# Mutants of a minibinder against a Bacillus tianshenii DmmA family protein

Target, a dimethylamine monooxygenase subunit DmmA family protein (possibly a single domain of it): MMEMERYTLNYAPNKRHYFFCVDEAGLSEIAEVMMHVQSDQASYELFQVVGVEDITVWRTEIEERLYNQKMGTYLYVAASWDKLNVIKRIAIDIGFTEEEAQYHGIGEQEKAVFCGRCHGVTRVKSDLINIECLECGISITISNHFSRKKGAYLGYTDFQ

Starting minibinder, 94 residues: GLKALLEELKENPEDEEVKRRILEALKDPDNAALVFRFARSLANALGPEPELEELAARLKRMALSYTGTEEEAREVIAVFQEFLRVYREVEAAQ

The predicted pose of the binder on its target:
């Protein structure tokens, strides 16, 4: 399982309207789904976050566009993790459920990882499942278990 | 627009003039979605509260089947006013 946190976006057919939200990295990731949407002659719109440095303006426009979506709109978001997390929070806050959206994060995700051996926390920006603990130097495997108490993903060594 | 009227009703839930303006806006079948989304956003700001979640879910179901009749619009407004009443109780308790 070398690509644990990478998922392919899947076409969800027969929706009233499709809303695509992408940054520069995400545009290629939605290409296959958008081709299916276009082939079915379905209603859609594309919002691109390109060249916008002011997160306040960018966030406000997405909030407004999602807020005004009609019932039955299906949401696709493909973007770098920082932007994805913001957009996903907005969508959830407005009432999009898991059945009404797909989210695809791109690139390296910033993570805090708790070392099971030395109990140190290592902060990394990586999409790999193995990292080096900065405190004790051992190779640790990042689990999918996020501990709210520790504020970090749990990491352990295969040697134990 | 409708979002501003919903904000006004939130401030004065029994305002009959604002209620009438919302009724007029709800002749557009797609505007019931905005009532649901407004309620969803308020509920999320307070965290999970069972009664608010139930009322927001009810508003969502109504919006999904909404056709824009006056009977439907009055029911949406009534459920939204109940939502606002509960919202204020939960907010005051925090």
């Amino acid at each position: 399982m070398m690509e644990m946190e990478r998922y392919t976006l899947n076409y969800a057919p027969n929706k009233r309207h499709y809303f695509f939200c992408v940054d520069e990295a995400g545009l290629s990731e939605i290409a296959e789904v958008m081709m299916h949407v276009q082939s079915d002659q379905a209603s859609y719109e594309l919002f691109q976050v390109v060249g916008v440095e002011d997160i306040t303006v960018w966030r406000t426009e997405i909030e407004e566009r999602l807020y005004n979506q009609k019932m039955g709109t299906y949401l696709y978001v493909a973007a770098s993790w920082d932007k994805l997390n913001v957009i996903k929070r907005i969508a959830i806050d407005i009432g999009f459920t898991e059945e009404e959206a797909q989210y695809h994060g791109i690139g390296e995700q910033e993570k805090a990882v708790f070392c099971g051996r030395c109990h140190g926390v290592t902060r990394v920006k990586s999409d790999l499942i193995n990292i080096e603990c900065l405190e004790c130097g051992i190779s640790i495997t990042i689990s999918n278990h996020f501990s709210r108490k520790k504020g970090a993903y749990l990491g352990y060594t295969d040697f134990q | 627009g409708l979002k501003a009227l919903l904000e006004e009703l939130k401030e004065n839930p029994e305002d009959e003039e604002v209620k009438r303006r919302i009724l007029e806006a709800l002749k557009d079948p797609d505007n019931a979605a905005l009532v649901f989304r407004f309620a969803r956003s308020l509920a999320n700001a307070l965290g999970p509260e069972p009664e608010l979640e139930e009322l927001a879910a009810r508003l969502k179901r109504m919006a999904l089947s909404y056709t824009g009749t006056e009977e439907e619009a009055r029911e949406v407004i009534a459920v939204f006013q109940e939502f606002l009443r509960v919202y204020r109780e939960v907010e005051a308790a925090q």

The site comprised helical stretches of the target around Tyr67 and Ile92–Ile94, together with loops bearing Arg16, Gln69–Met71, Gly95, Phe96 and Glu100. The starting binder met this surface mainly through its third helix, with further contacts from its first and fourth.

All structures and binding outcomes described here were predicted computationally, and none was measured experimentally. Each mutant was made from the current lead, initially the starting design, and compared with it. All mutations were in the binder.

## Asp30Glu

Asp30Glu made predicted binding much weaker. In the binder's third helix, Asp30 had formed salt bridges with target Arg16 and Lys70 while resting against the lysine. Glutamate kept the negative charge, yet the mutant could not be placed reliably on the target. Its extra methylene may have carried the carboxylate past the position that suited both partners.

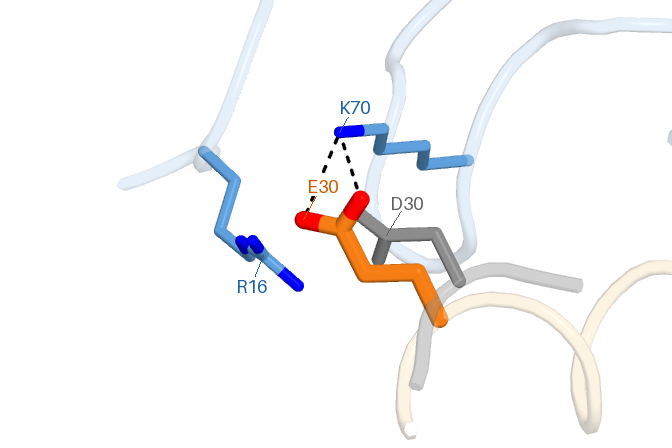
Asp30Glu is shown with the old side chain in gray, the new one in orange, and target Arg16 and Lys70 in blue. Each close-up shows one of several predicted models, with close polar atoms joined by dashes; a bond that most other predictions lack is treated as absent in the text.

## Asn44Gly/Ile77Val

The double mutant Asn44Gly/Ile77Val ranked far worse, and its binding mode was uncertain. Binder Asn44, in the third helix, had hydrogen-bonded to the backbone of target Ile92 and Asp93, whereas Ile77, in the fifth, had no persistent target contact. Glycine lacks a side chain for such bonds and tends to destabilize helices, but valine could also have loosened the binder's own packing. The effects could not be separated.

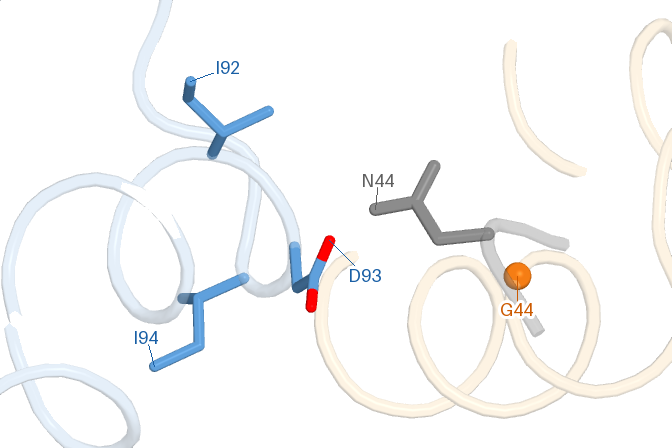
The Asn44Gly mutation is shown near target Ile92, Asp93 and Ile94.

## Lys60Phe

Lys60Phe was computed to be strongly unfavorable. From the binder's fourth helix, Lys60 had lain against target Met71 and paired its charge with target Glu100. Phenylalanine offered a nonpolar surface but no charge, and no dependable complex emerged. The position probably benefited from lysine's combination of a flexible hydrocarbon stem and a positive tip.

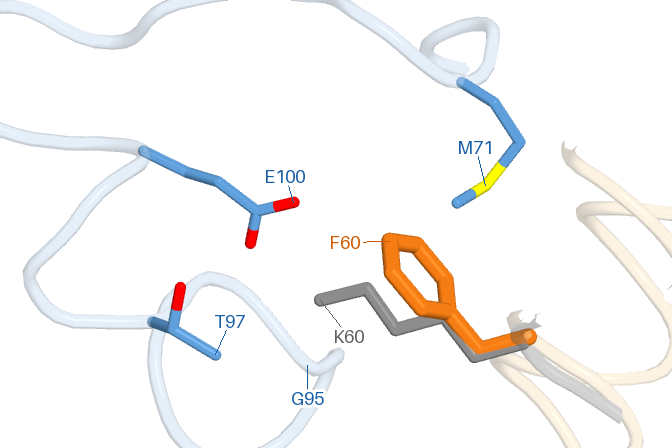
Lys60Phe is overlaid on the earlier design's pose, with target Met71, Gly95, Thr97 and Glu100.

## Leu34Ile/Phe36Ile

With Leu34Ile/Phe36Ile, the modelled interaction became far weaker. Binder Leu34 had leaned on target Tyr67 and hydrogen-bonded to it through its own backbone, while binder Phe36 had covered target Met71 and Gly95. The mutant had no well-defined docking position. Two β-branched residues may have strained the third helix or fitted these surfaces poorly, although neither mutation could be blamed individually.

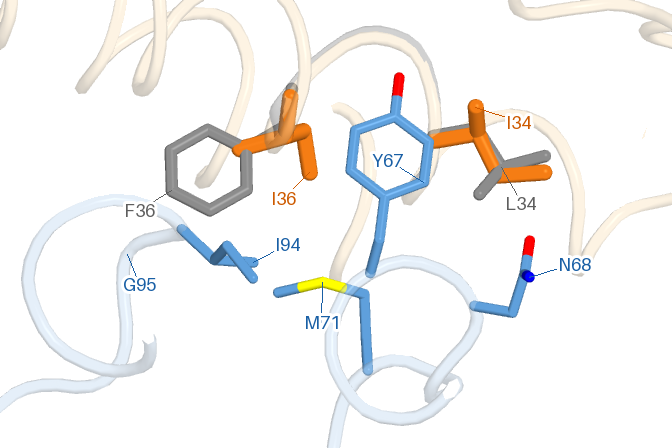
Leu34Ile/Phe36Ile is overlaid on the earlier design's pose, with target Tyr67, Asn68, Met71, Ile94 and Gly95.

## Ala33Arg

Ala33Arg ranked far below the current lead. The methyl group of Ala33, on the binder's third helix, had sat against target Met71, and with arginine the placement of the binder became unreliable. A long, charged side chain probably lacked room there, and nearby target Lys70 may have added repulsion.

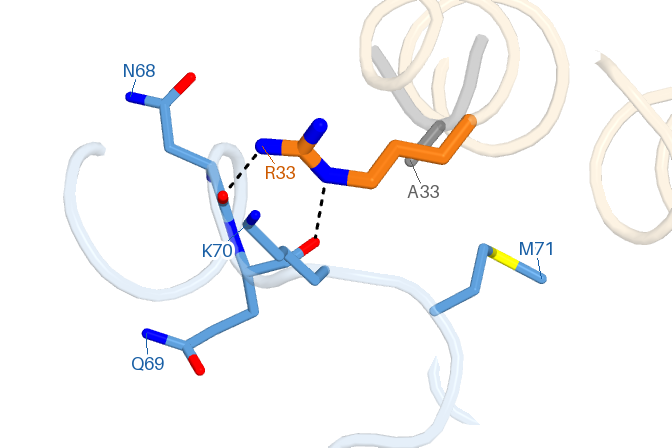
Ala33Arg is shown beside target Asn68, Gln69, Lys70 and Met71.

## Phe38Tyr

Predicted binding was weaker for Phe38Tyr. Binder Phe38, also in the third helix, had only grazed target Tyr67, yet adding a hydroxyl left the complex poorly defined. So marginal a contact did not explain the outcome, and the hydroxyl may instead have disturbed packing within the binder.

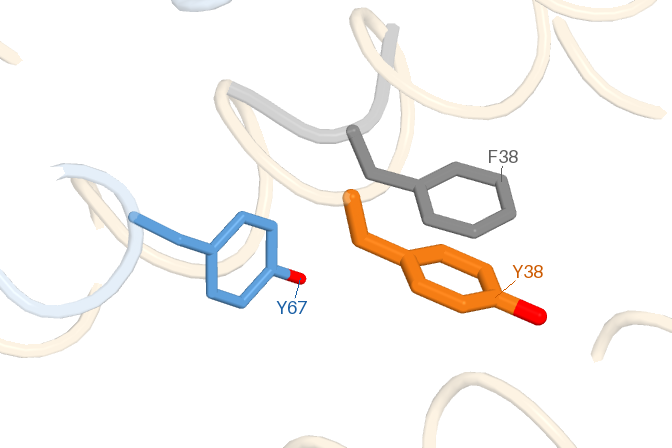
Phe38Tyr is shown with target Tyr67.

## Leu34Trp

Leu34Trp greatly weakened the modelled interaction. Leucine had provided a compact nonpolar contact with target Tyr67, alongside the backbone hydrogen bond, whereas tryptophan yielded no trustworthy arrangement of the two chains. The indole was probably too bulky. Together with the earlier isoleucine-containing mutant, this suggested that shape mattered here as well as hydrophobicity.

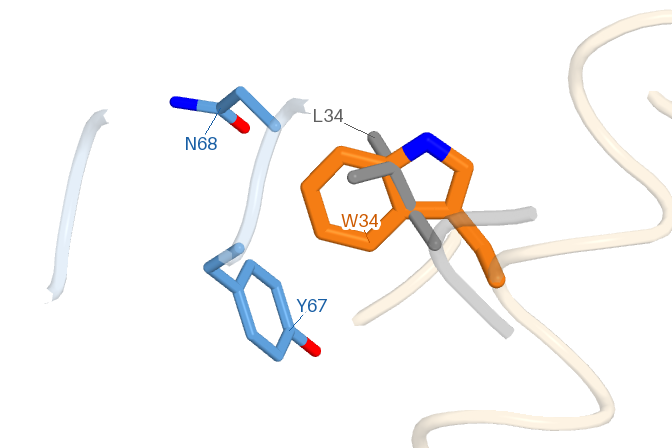
Leu34Trp is shown next to target Tyr67 and Asn68.

## Asp30Ser

For Asp30Ser, the ranking was far worse and the binder's position was unresolved. Serine is small and polar but neutral, so it could not reproduce the aspartate's salt bridges to target Arg16 and Lys70. Since glutamate had also fared badly, this basic patch appeared to call for both a negative charge and a short reach.

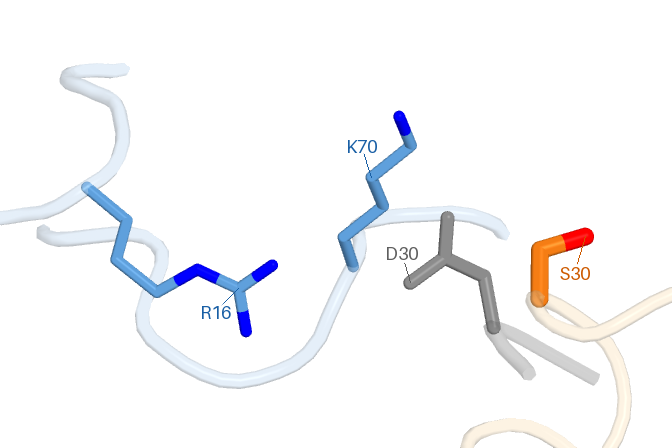
Asp30Ser is shown with target Arg16 and Lys70.

## Ser41Asn

The Ser41Asn mutation was computed to be highly unfavorable. Ser41, on the binder's third helix, had hydrogen-bonded to the backbone of target Asp93. Asparagine can also form hydrogen bonds, but no convincing complex was obtained. Its larger amide may not have fitted where the helix approached the target's main chain.

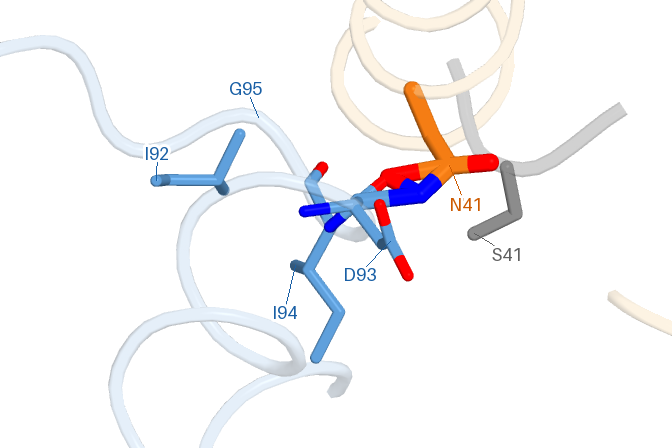
Ser41Asn is shown alongside target Ile92, Asp93, Ile94 and Gly95.

## Ala63Asp

Ala63Asp gave much weaker predicted binding. Ala63, in the binder's fourth helix, had been one of the nonpolar residues surrounding target Met71, and the aspartate mutant did not dock with any certainty. Pressing a carboxylate against methionine would strip it of water without supplying a countercharge, which plausibly accounted for the loss.

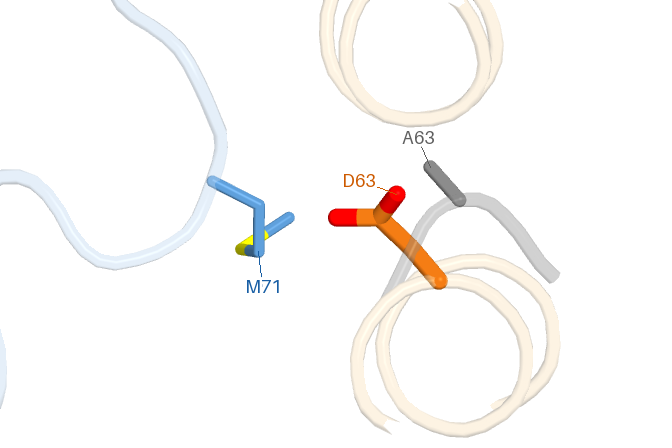
Ala63Asp is shown beside target Met71.

## Asn44Ser

Asn44Ser ranked better and became the current lead. Asparagine had hydrogen-bonded to the backbone of target Ile92 and Asp93. Serine kept the bond to Asp93 and also nestled against that residue, while giving up the bond to Ile92. A short polar side chain may have allowed a closer fit while still offering the hydroxyl that glycine had lacked.

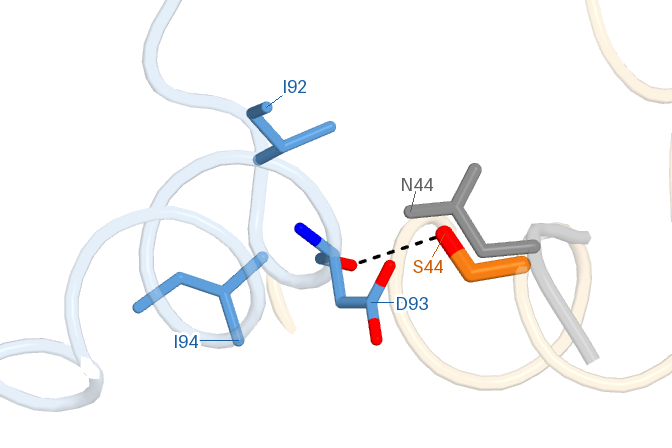
Asn44Ser is shown near target Ile92, Asp93 and Ile94.

## Phe36His

Phe36His, made in the Ser44 background, ranked far worse. Where phenylalanine had lain firmly against target Met71 and Gly95, histidine only brushed these residues and Ile94. Binder Arg37 exchanged its hydrogen bond to the target Ile94 backbone for packing against that residue. Binder Phe38 also settled against target Tyr67, and binder Lys60 gained a bond to the target Gly95 backbone. These gains apparently did not compensate for the smaller, more polar ring's poor coverage.

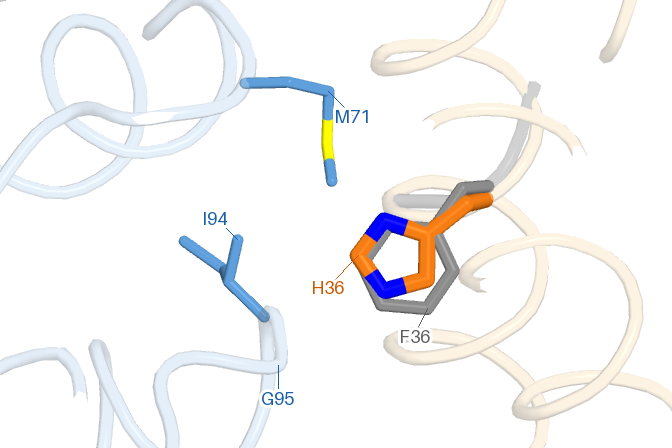
Phe36His is shown with target Met71, Ile94 and Gly95.

## Lys3Arg/Phe36Tyr

The modelled interaction grew stronger with Lys3Arg/Phe36Tyr, and both mutations were carried forward with Ser44. In the binder's first helix, Arg3 retained lysine's contact with target Tyr67 and added salt bridges to target Glu63 and Glu64. Binder Tyr36 preserved the ring's contacts with target Met71 and Gly95 and added a hydrogen bond to the Gly95 backbone. Each mutation thus extended an existing contact with a polar one, but either or both could have produced the gain.

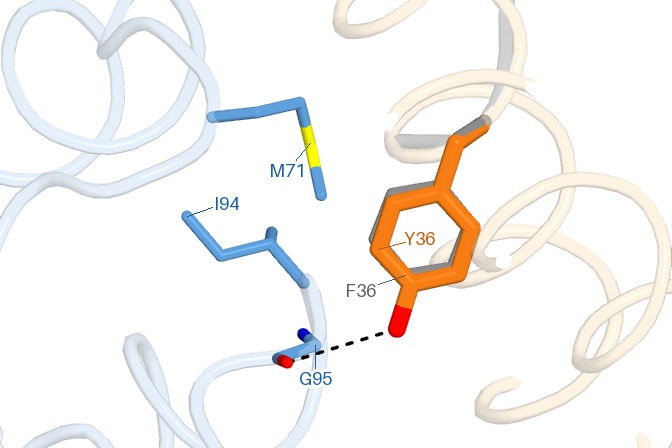
The Phe36Tyr mutation is shown with target Met71, Ile94 and Gly95.

## Leu64Glu

Leu64Glu was computed to be favorable and was added to the current lead. Leu64, in the binder's fourth helix, had touched target Met71. Glutamate maintained that contact but brought its negative charge close to target Glu100, which would ordinarily be repulsive. The contacts therefore did not explain the improvement, although a polar residue may have been better suited to a partly exposed position.

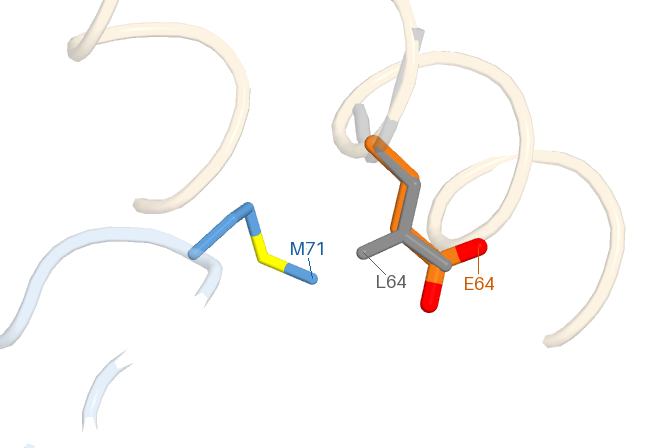
Leu64Glu is shown beside target Met71.

## Tyr36Leu

Predicted binding fell sharply with Tyr36Leu. In the current lead, binder Tyr36 had rested on target Gly95 and hydrogen-bonded to its backbone. Leucine removed both the ring and the hydroxyl, leaving the binding geometry uncertain. Glycine exposes the main chain to a flat partner, and the variants at this position collectively suggested that a six-membered aromatic ring covered it best.

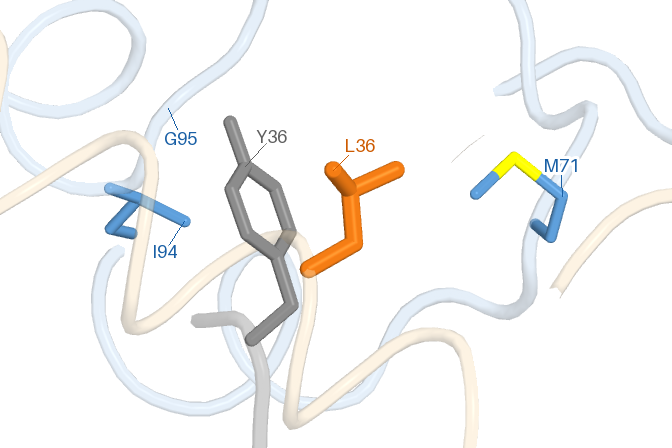
Tyr36Leu is shown with target Met71, Ile94 and Gly95.

## Leu46Met

Leu46Met left the ranking essentially unchanged and was not retained. Neither leucine nor methionine at this position in the binder's third helix made lasting contact with the target. A neutral outcome was consistent with exchanging similarly sized nonpolar residues outside the interface.

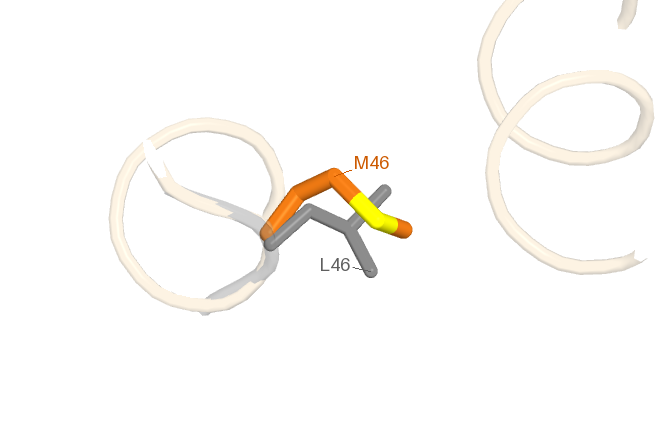
Leu46Met is shown with no target residue close enough to be drawn.

## Glu64Asp

Glu64Asp ranked about level with the current lead, which kept its glutamate. The shorter aspartate lost contact with target Met71 but remained near the like charge of target Glu100. Elsewhere, binder Tyr36 regained contact with target Met71, binder Lys60 reached target Thr97, and the backbone hydrogen bond to target Tyr67 shifted from binder Leu34 to Phe38. Packing between binder position 64 and the methionine thus seemed dispensable, perhaps because these adjustments offset its loss.

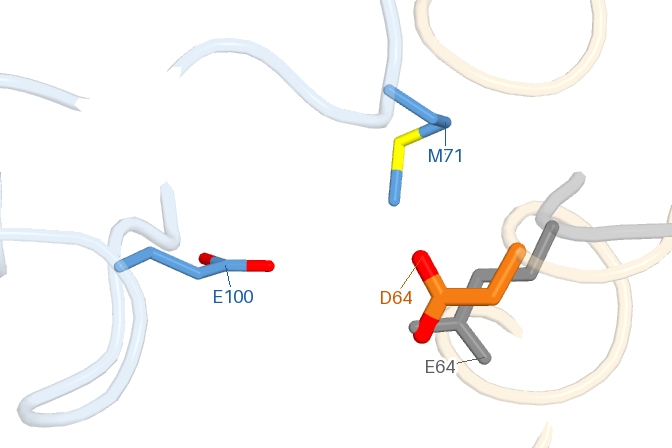
Glu64Asp is shown with target Met71 and Glu100.

## Arg37Phe

Arg37Phe made the modelled interaction far weaker. From the middle of the binder's third helix, Arg37 had lain against target Tyr67 and Phe96 while hydrogen-bonding to the backbone of target Gln69 and Ile94. The phenylalanine mutant could not be positioned with confidence. Although its ring might have suited the aromatic neighbors, it could not replace the hydrogen bonds that probably tied the two sides of the site together.

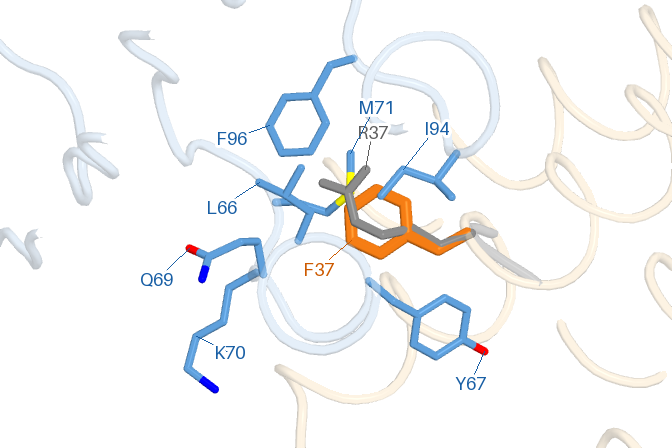
Arg37Phe is overlaid on the earlier design's pose, with target Leu66, Tyr67, Gln69, Lys70, Met71, Ile94 and Phe96.

## Final design

The best design overall carried Lys3Arg/Phe36Tyr/Asn44Ser/Leu64Glu. It ranked far better than the starting binder, and its interface was predicted with confidence.

Final sequence: GLRALLEELKENPEDEEVKRRILEALKDPDNAALVYRFARSLASALGPEPELEELAARLKRMAESYTGTEEEAREVIAVFQEFLRVYREVEAAQ

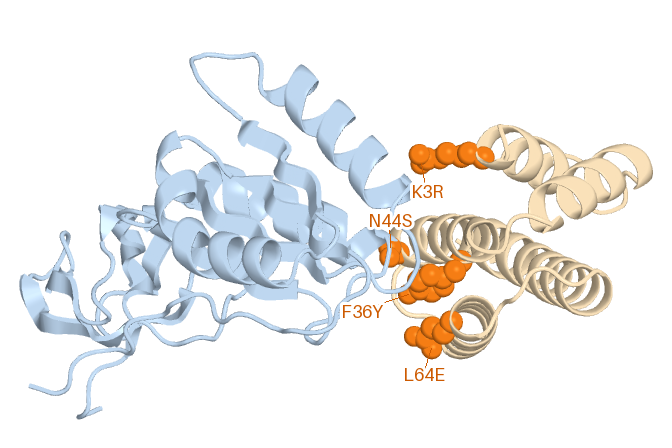
The whole final complex is shown with the target in pale blue, the binder in pale orange, and the side chains that differ from the start as orange spheres.

## What the predictions favored for this target

The predictions favored an interface centered on the binder's third helix. Binder Arg37 combined aromatic contacts with hydrogen bonds to the target backbone, and Asp30 supplied a short acidic side chain for target Arg16 and Lys70. Binder position 36 suited phenylalanine or tyrosine over target Gly95, where binder Arg40 also lay. Near the backbone of target Asp93, serine was preferred to asparagine at binder positions 41 and 44, although the Ser41 bond was not evident in the final model.

Target Met71 was best met by alanines at binder positions 33 and 63 and by Lys60, which also paired with target Glu100. Binder position 64 accepted either acidic residue, with glutamate favored over leucine for unclear reasons. Target Tyr67 was flanked by binder Leu34, Phe38 and Arg3. This arginine kept a salt bridge to target Glu64 in the final model, but it was only ever introduced together with Tyr36.

The predictions argued against charged replacements for the two alanines, phenylalanine in place of Arg37 or Lys60, and lengthening or neutralizing Asp30. They also disfavored tryptophan at binder position 34, histidine or leucine at 36, and tyrosine at 38. Overall, they favored preserving the close fit around target Tyr67, Met71 and Gly95, with polar groups sized to reach the neighboring backbone and charges.